Researcher: The target is an FCD domain-containing protein from Promineifilum sp.

Target sequence: VHGKATVINDYWQQGGLNVLSKLVEHPRHLPPDFVEQLLEVRLHLAPAYTRAAVERAGGEVAAFLANASELEPDAPAAFAHFDWQLHHWLTICSGNPIYTLILNGFRGFYEDVARRYFAPAPARHLSARFYGDLRATAELGDGARAEQLCRDVMRASIGVWRAAGRDEYECEAASMPATEE

Starting nanobody, numbered sequentially along the chain: EVQLVESGGGLVQPGGSLRLSCAASGVTGSVLAMGWFRQAPGKGREFVATHVDFDGLDRTNYADSVKGRFTISRDNAGNSVYLQMNSLRAEDTAVYYCLFRVSLDSSGVLSRPYWGQGTQVTVSS

In silico complex, binder last:
């Protein structure tokens, strides 16, 4: 079969953001690496819109984060919902509506993934520390530090996801070798 | 253009109470953030209280120095924000400014801050 006929999933090569939104409505059909690949894109976008939000509206970012210390430490669903709302708010505060449109394409899906992500305590501990550090940074309007904090936590979250997803992926894909630690 | 009118300032004895009001007009989008800041003579503008109303949830934050004594509230029907100030102290003396931020009609992003002109609060025995 020619390369054009073997260019599998033409919608991956030809589709736009509307296709991406439709794909996440049916998550059981997503390839195994999809969430990790999405997190890699988030690693590039989230530090930027977080910096912009803190520079434009640091006080409002800090106000949103003020209640983060009240999250129940053992409640993955509460963390998932709060994390969605935080990123949504950061894009609104950033002043660039394209960030908001991109993030909204994942409404619902983000929380479903985040519930799995926050199931292990290390994920919740990592984000709780980030929320506190970001609040303090936002109060000062320090965009450069906000960008670095966000980049660091986004990078660390990929590692946490890989560790948790290894077990889940192994159960779903029996052909994947078990990784012993 | 969003315009803010503050009221309710005045002179009060220590331990007394005041209620500040701020009415917004010209709002064409959703009000996403409302707050109070204050500025004492010779000092910079200091955060007092902020309310963020976003995505069906309310978030309220207070400066540590006023927590437990001050309460921010809003009137959904009138686009007004209030600051109830109880147990007032001399160090609460300042000009108090309200702040609104709205969702811009054209893009949905958070607007620049709209500030009122300020109302004087003086706590003196």
């Amino acid at each position: 079969v020619h390369g054009k006929a073997t260019v599998i999933n033409d919608y991956w090569q030809q589709g736009g953001l509307n296709v991406l939104s439709k794909l996440v409505e049916h998550p059981r059909h997503l390839p195994p690496d999809f969430v990790e690949q999405l997190l890699e894109v988030r690693l590039h976008l989230a530090p930027a819109y977080t910096r912009a939000a803190v520079e434009r509206a640091g006080g409002e970012v800090a106000a949103f984060l003020a209640n983060a210390s009240e999250l129940e430490p053992d409640a993955p669903a509460a963390f998932a919902h709060f994390d969605w709302q935080l990123h949504h708010w950061l894009t609104i505060c950033s002043g660039n509506p394209i960030y908001t449109l991109i993030l909204n394409g994942f409404r619902g899906f983000y929380e479903d993934v985040a519930r799995r992500y926050f199931a292990p305590a290390p994920a919740r501990h990592l984000s709780a520390r980030f929320y506190g550090d970001l609040r303090a940074t936002a109060e000062l309007g320090d965009g450069a530090r906000a960008e670095q904090l966000c980049r660091d936590v986004m990078r660390a979250s990929i590692g946490v996801w890989r560790a948790a997803g290894r077990d889940e992926y192994e159960c779903e894909a029996a052909s994947m070798p078990a990784t012993e630690e | 253009e969003v315009q803010l009118v503050e009221s309710g300032g005045g002179l009060v004895q220590p331990g007394g109470s005041l209620r500040l009001s701020c009415a917004a007009s010209g709002v064409t989008g959703s009000v996403l953030a409302m707050g109070w800041f204050r500025q004492a003579p010779g000092k910079g503008r200091e955060f007092v209280a902020t309310h963020v109303d976003f995505d069906g949830l309310d978030r309220t934050n207070y400066a540590d120095s006023v927590k437990g004594r001050f309460t921010i509230s809003r009137d959904n029907a009138g686009n007004s924000v209030y600051l109830q100030m109880n147990s007032l102290r001399a160090e609460d003396t300042a000009v108090y400014y309200c702040l609104f931020r709205v969702s811009l009609d054209s893009s949905g992003v958070l607007s620049r801050p709209y500030w009122g002109q300020g109302t004087q609060v003086t706590v003196s025995s």

Modeller: Everything said here about structures and binding comes from computational prediction rather than measurement.

Researcher: What does the nanobody mutation Val52→Thr do in CDR2?

Modeller: It ranks far worse. Val52 rests against the target's Trp89, while the threonine variant cannot be placed reliably. Threonine swaps a methyl for a hydroxyl, which probably suits this aromatic surface poorly.

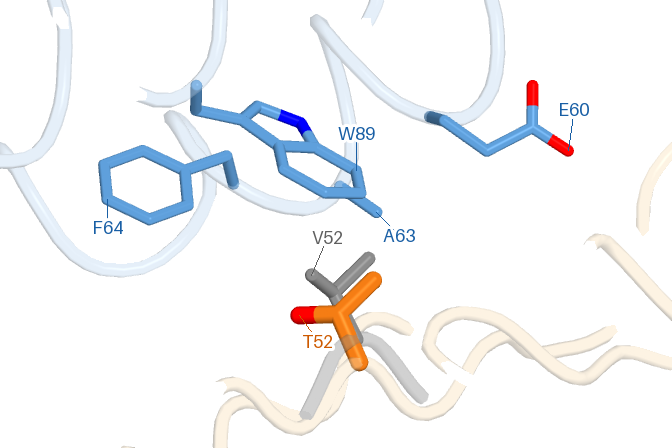
Val52→Thr laid onto the earlier pose near target Glu60, Ala63, Phe64 and Trp89, with the old side chain gray, the new orange and target residues blue. Only one of the repeated predictions is pictured each time, with dashes for its possible hydrogen bonds; the text counts only contacts that most of the models share.

Researcher: What about Val52→Ile with Leu110→Ile in CDR3?

Modeller: The pair is predicted to boost binding and becomes the baseline. Ile52 keeps Trp89 and also reaches the target's Glu60, Ala63 and Phe64. Ile110 retains the backbone hydrogen bonds to target Arg56 and Ile92 while adding packing against Ala57 and Trp89. Fuller nonpolar packing may explain the gain, though neither mutation can be credited alone.

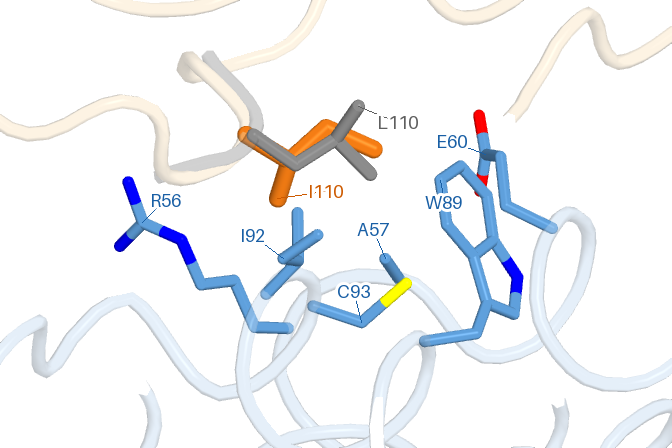
Leu110→Ile with target Arg56, Ala57, Glu60, Trp89, Ile92 and Cys93.

Researcher: And Pro113→Arg in CDR3?

Modeller: This ranks better and is carried forward. Proline has no lasting target contact. Arginine forms a salt bridge with the target's Glu60, hydrogen-bonds to the Arg56 backbone and lies against Ala57. The pose also shifts, bringing the nanobody's framework residues Phe37 and Phe47 onto target Gly59 and Ala63, so the benefit may extend beyond the charge pair.

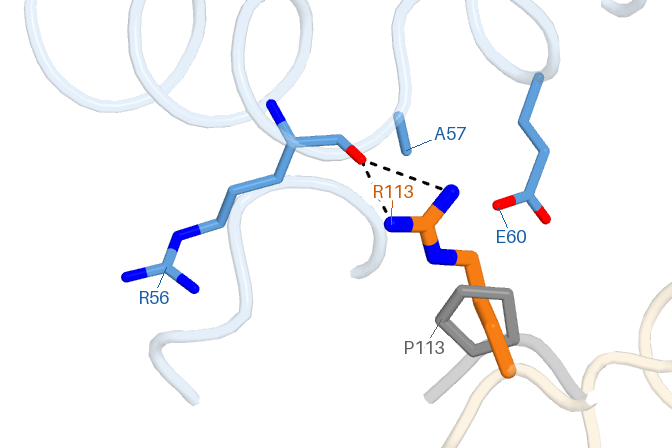
Pro113→Arg near target Arg56, Ala57 and Glu60, with the old binder laid onto the new pose.

Researcher: How does Ser111→Asn fare in the same loop?

Modeller: The ranking is essentially unchanged, so the baseline stays. Asparagine settles against the target's Ile92, which serine only grazes, but the nanobody's Val109 loses target Pro97, Thr100 and Leu101. Gain and loss may cancel.

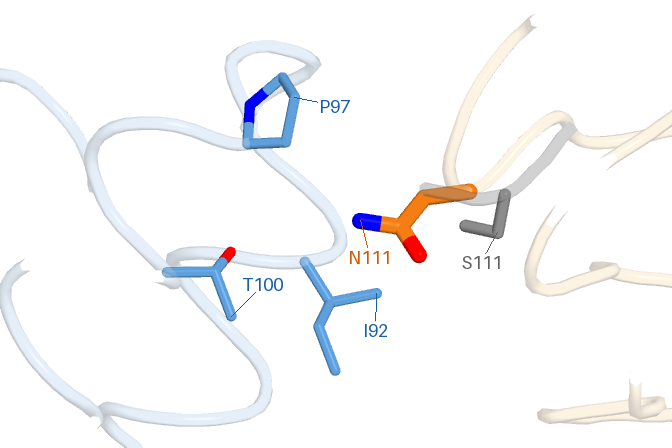
Ser111→Asn with target Ile92, Pro97 and Thr100.

Researcher: What happens with Gly108→Arg and Ile110→Ser, both in CDR3?

Modeller: The calculation disfavors them, and both are dropped. Arg108, like glycine, hardly meets the target's Ile92. In the shifted pose Ile110 leans on target Pro97, which the small, polar serine only brushes. Lost nonpolar contact is a plausible cause, although replacing a flexible glycine could also matter.

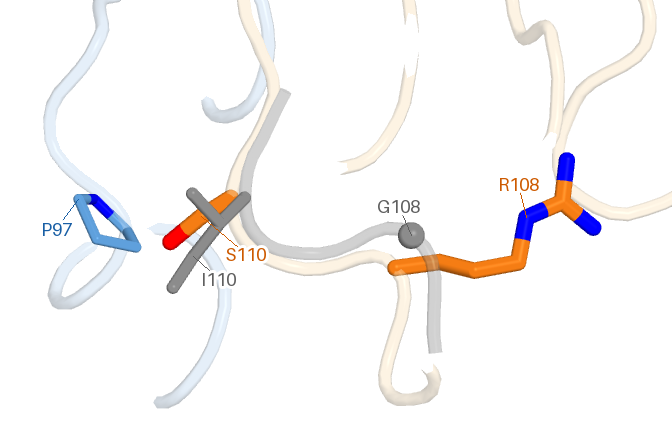
Ile110→Ser and Gly108→Arg with target Pro97.

Researcher: Suppose CDR2 takes Ile52→Val and Asp58→Asn.

Modeller: The predicted effect is neutral, and Ile52 and Asp58 stay. Valine keeps the target's Trp89 but gives up Ala63 and Phe64, while neither residue at 58 engages the target consistently. Isoleucine's extra reach seems dispensable here.

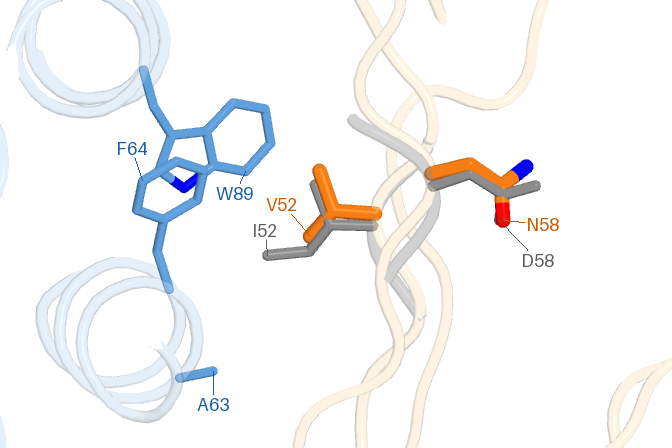
Ile52→Val and Asp58→Asn with target Ala63, Phe64 and Trp89.

Researcher: What about Arg101→Tyr and Arg113→Asp in CDR3?

Modeller: That variant is expected to be a much weaker binder and is set aside. Both arginines form salt bridges with the target's Glu60, and Arg101 also lies against Trp89 and Ile92. The variant has no dependable pose. Removing both positive charges and adding a negative one likely leaves the loop mismatched with Glu60.

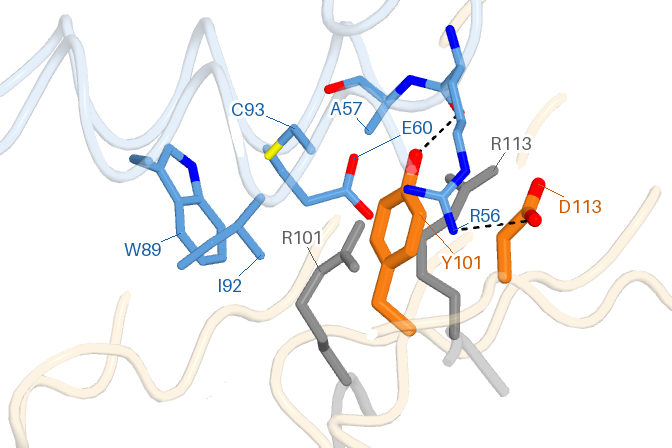
Arg101→Tyr and Arg113→Asp with target Arg56, Ala57, Glu60, Trp89, Ile92 and Cys93.

Researcher: How does Phe54→Val do in CDR2?

Modeller: It ranks level with the baseline, which stands. Phenylalanine covers the target's His88, Trp89 and Ile92. Valine keeps the first two, adds Phe64 and Gln85, and makes a backbone hydrogen bond to Gln85, while the nanobody's Asp55 loses His88. An aromatic ring appears optional here.

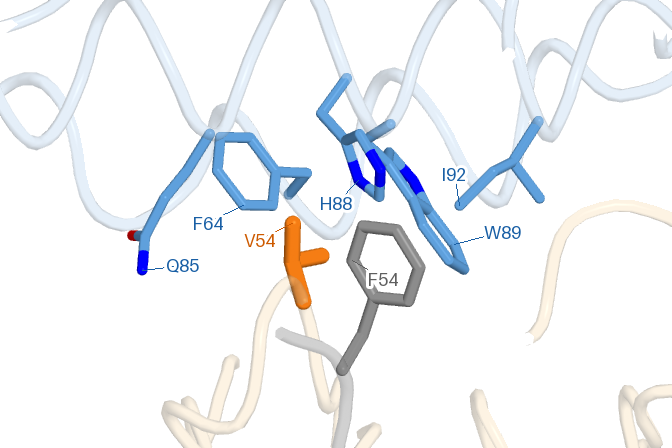
Phe54→Val with target Phe64, Gln85, His88, Trp89 and Ile92.

Researcher: And Ser111→Ile?

Modeller: The predicted effect is negative, so serine stays. Isoleucine gains contact with the target's Ile92, but the nanobody's Ala33 and Ile52 both lose target Trp89. Asparagine also reaches Ile92 without benefit, so filling this spot seems to displace packing elsewhere.

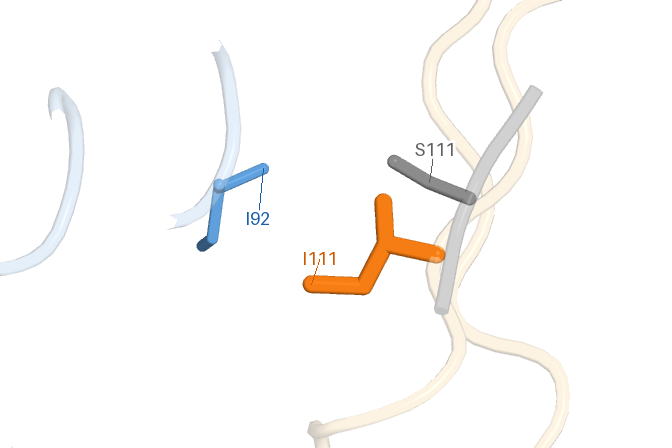
Ser111→Ile with target Ile92.

Researcher: What comes of Leu32→Ile in CDR1 with Arg59→Lys in CDR2?

Modeller: The calculation has no clear preference, and neither is kept. Ile32 sits closer against the target's Trp89. Lys59 lies on target Asn67, which arginine only skims, and forms a salt bridge with Glu70. The nanobody's Ile110 loses target Pro97, however, perhaps offsetting those gains.

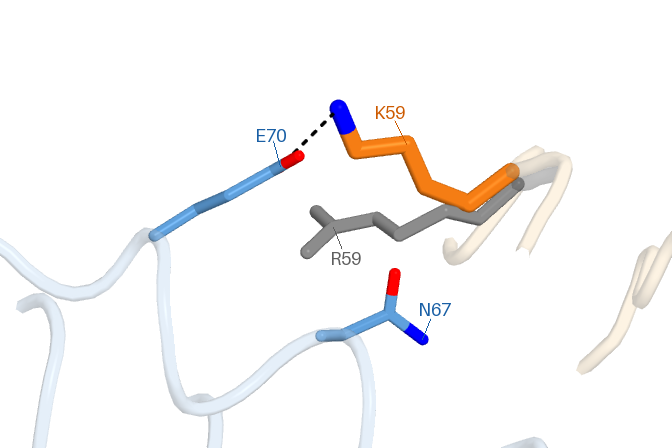
Arg59→Lys with target Asn67 and Glu70.

Researcher: What does Ala33→Leu do in CDR1?

Modeller: It is favored by the calculation and joins the baseline. Alanine touches only the target's Trp89, whereas leucine spans Trp89 and Glu60, probably filling space between them. The nanobody's Ile52 loses Trp89, while its Leu57 and Arg59 settle onto target Asn67.

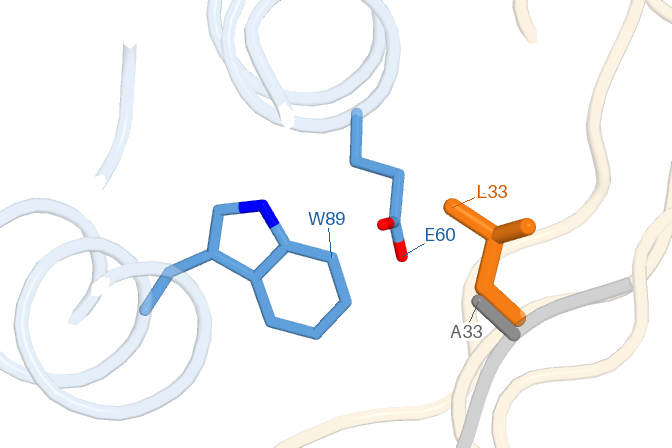
Ala33→Leu with target Glu60 and Trp89.

Researcher: How about Phe54→Arg with Arg101→Val?

Modeller: Together they are predicted to diminish binding sharply, so both are discarded. Arg54 hydrogen-bonds to the target's Gln85 and His88 but loses Ile92, and the nanobody's Asp55 loses its hydrogen bonds to target Trp84 and His88. Val101 cannot form the Glu60 salt bridge. Either disruption could be responsible.

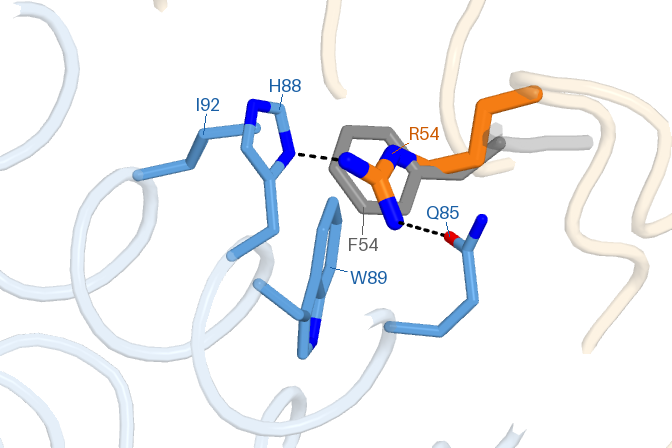
Phe54→Arg with target Gln85, His88, Trp89 and Ile92.

Researcher: What about Arg113→Ala alone?

Modeller: The ranking hardly moves, and arginine stays. Alanine gives up the salt bridge to the target's Glu60 and the hydrogen bond to Arg56, so the contacts don't explain this tolerance. Perhaps the nanobody's Arg101 is partner enough for Glu60, and part of the earlier gain came from removing proline.

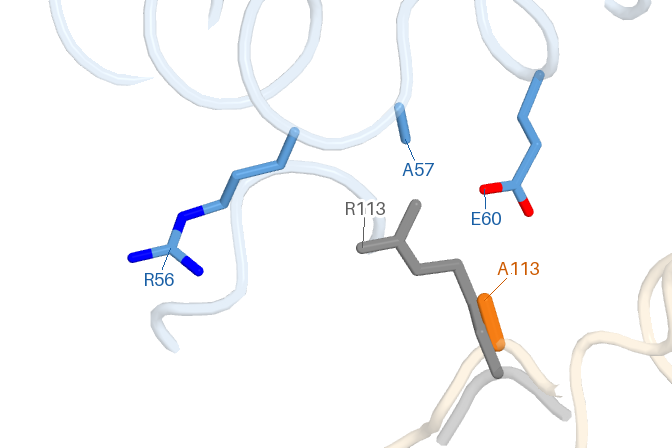
Arg113→Ala with target Arg56, Ala57 and Glu60.

Researcher: And Leu99→Tyr with Arg113→Asp in CDR3?

Modeller: This ranks far below the baseline and is dropped. Tyr99 keeps leucine's packing on the target's Glu60 and adds a hydrogen bond. Asp113 loses arginine's contacts, and the nanobody's Arg101 ends up near the like-charged target Arg56. Since alanine is tolerated at 113, the trouble may be negative charge near Glu60, tyrosine's bulk, or both.

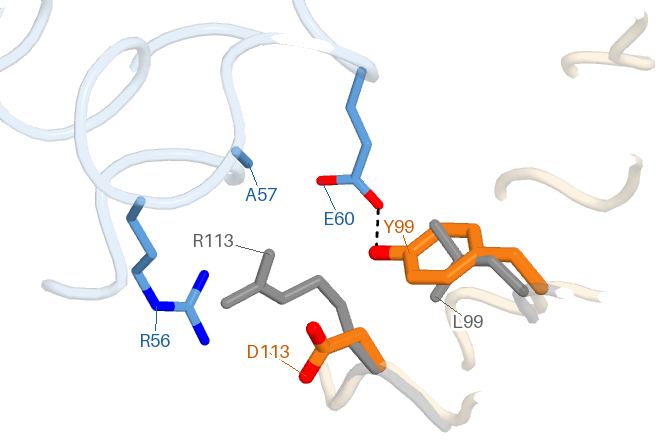
Arg113→Asp and Leu99→Tyr with target Arg56, Ala57 and Glu60.

Researcher: What follows from Asp55→Met and Arg59→Thr in CDR2?

Modeller: Predicted binding is about the same, leaving the baseline in place. Asp55 hydrogen-bonds to the target's Trp84 and His88 and pairs with Arg107. Methionine trades these for packing along Trp84, Gln85 and His88, keeping the backbone hydrogen bond to Gln85. Thr59 adds a hydrogen bond to target Asn67. The new contacts may compensate for the old.

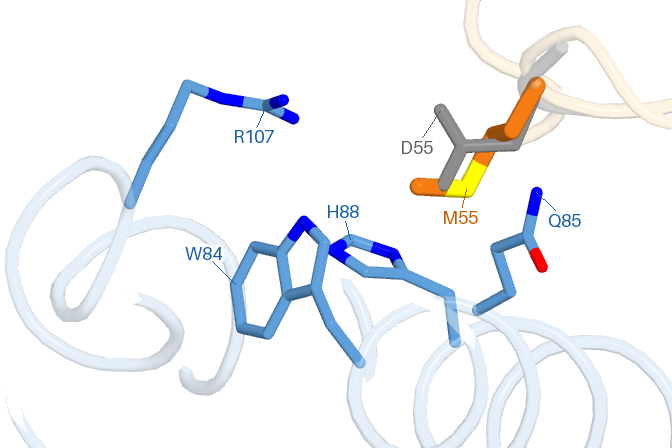
Asp55→Met with target Trp84, Gln85, His88 and Arg107.

Researcher: How do Val109→Trp and Arg113→Phe fare in CDR3?

Modeller: The calculation strongly disfavors them, and neither is adopted. Trp109 meets the same target residues as valine: Pro97, Thr100 and Leu101. Phe113 loses the Glu60 salt bridge, and the nanobody's Phe47 leaves target Gly59. Alanine also lacks that bridge without penalty, so poorly accommodated bulk at either position seems more likely.

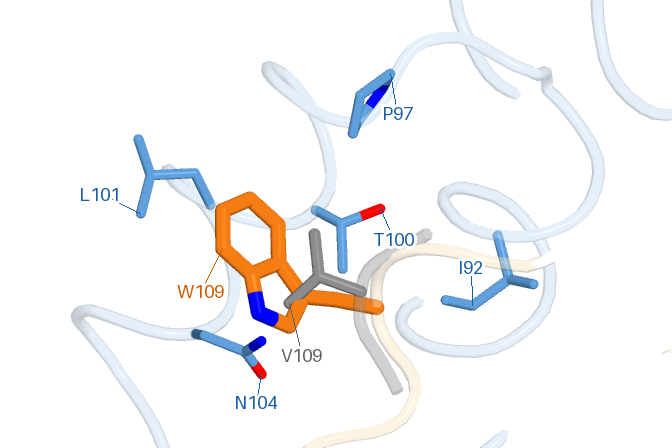
Val109→Trp with target Ile92, Pro97, Thr100, Leu101 and Asn104.

Researcher: What about Phe54→Met?

Modeller: It ranks about the same, so phenylalanine remains. Methionine keeps the target's Trp89 and exchanges His88 and Ile92 for Gln85, while the nanobody's Ile52 regains Trp89. As with valine, a different nonpolar shape seems acceptable.

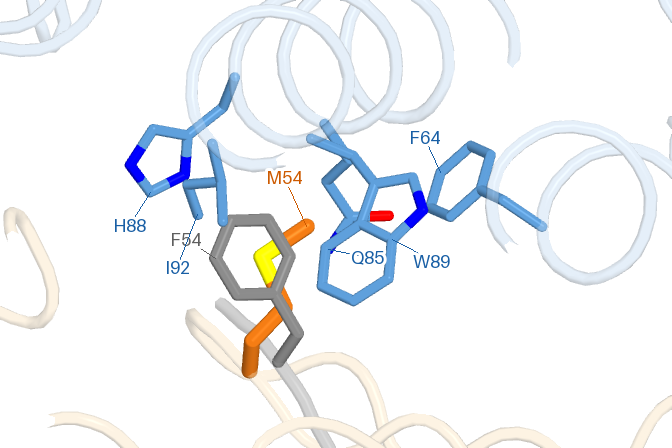
Phe54→Met with target Phe64, Gln85, His88, Trp89 and Ile92.

Researcher: Which design comes out best overall?

Modeller: The one carrying Ala33→Leu, Val52→Ile, Leu110→Ile and Pro113→Arg. It ranks far better than the start, and its interface is predicted with confidence.

Final sequence: EVQLVESGGGLVQPGGSLRLSCAASGVTGSVLLMGWFRQAPGKGREFVATHIDFDGLDRTNYADSVKGRFTISRDNAGNSVYLQMNSLRAEDTAVYYCLFRVSLDSSGVISRRYWGQGTQVTVSS

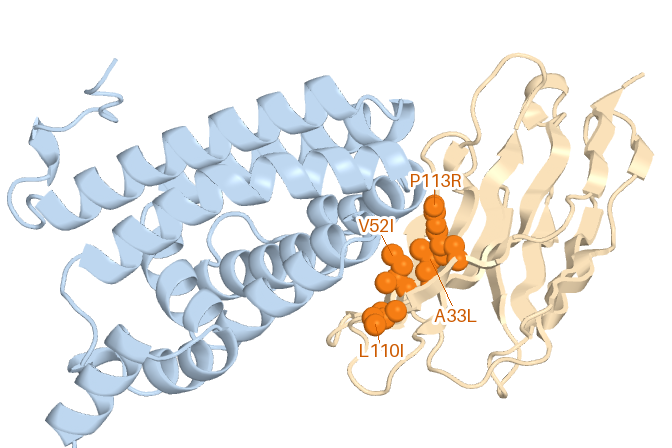
The whole final complex, with the target pale blue, the binder pale orange and side chains that differ from the start as orange spheres.

Researcher: What does this target want from a binder?

Modeller: The predictions favor nonpolar cover for its helical surface around Ala63, Phe64, Trp89 and Ile92. On the nanobody, that means leucine at 33, isoleucine or valine at 52, and phenylalanine, valine or methionine at 54. The compact, nonpolar Val109 and Ile110 cover the target's Pro97 patch.

They also favor positive charge facing the target's Glu60, supplied by the nanobody's Arg101 and Arg113. Arg113 can give way to alanine, while both variants lacking Arg101 rank far worse, though each carries another mutation. At 55 and 59, several side chains appear acceptable.

The clearest things to avoid in the nanobody are threonine at 52 and isoleucine at 111. Aspartate at 113, serine at 110, arginine at 54 or 108, and aromatic bulk at 99, 109 or 113 are suspect, but are disfavored only as parts of pairs.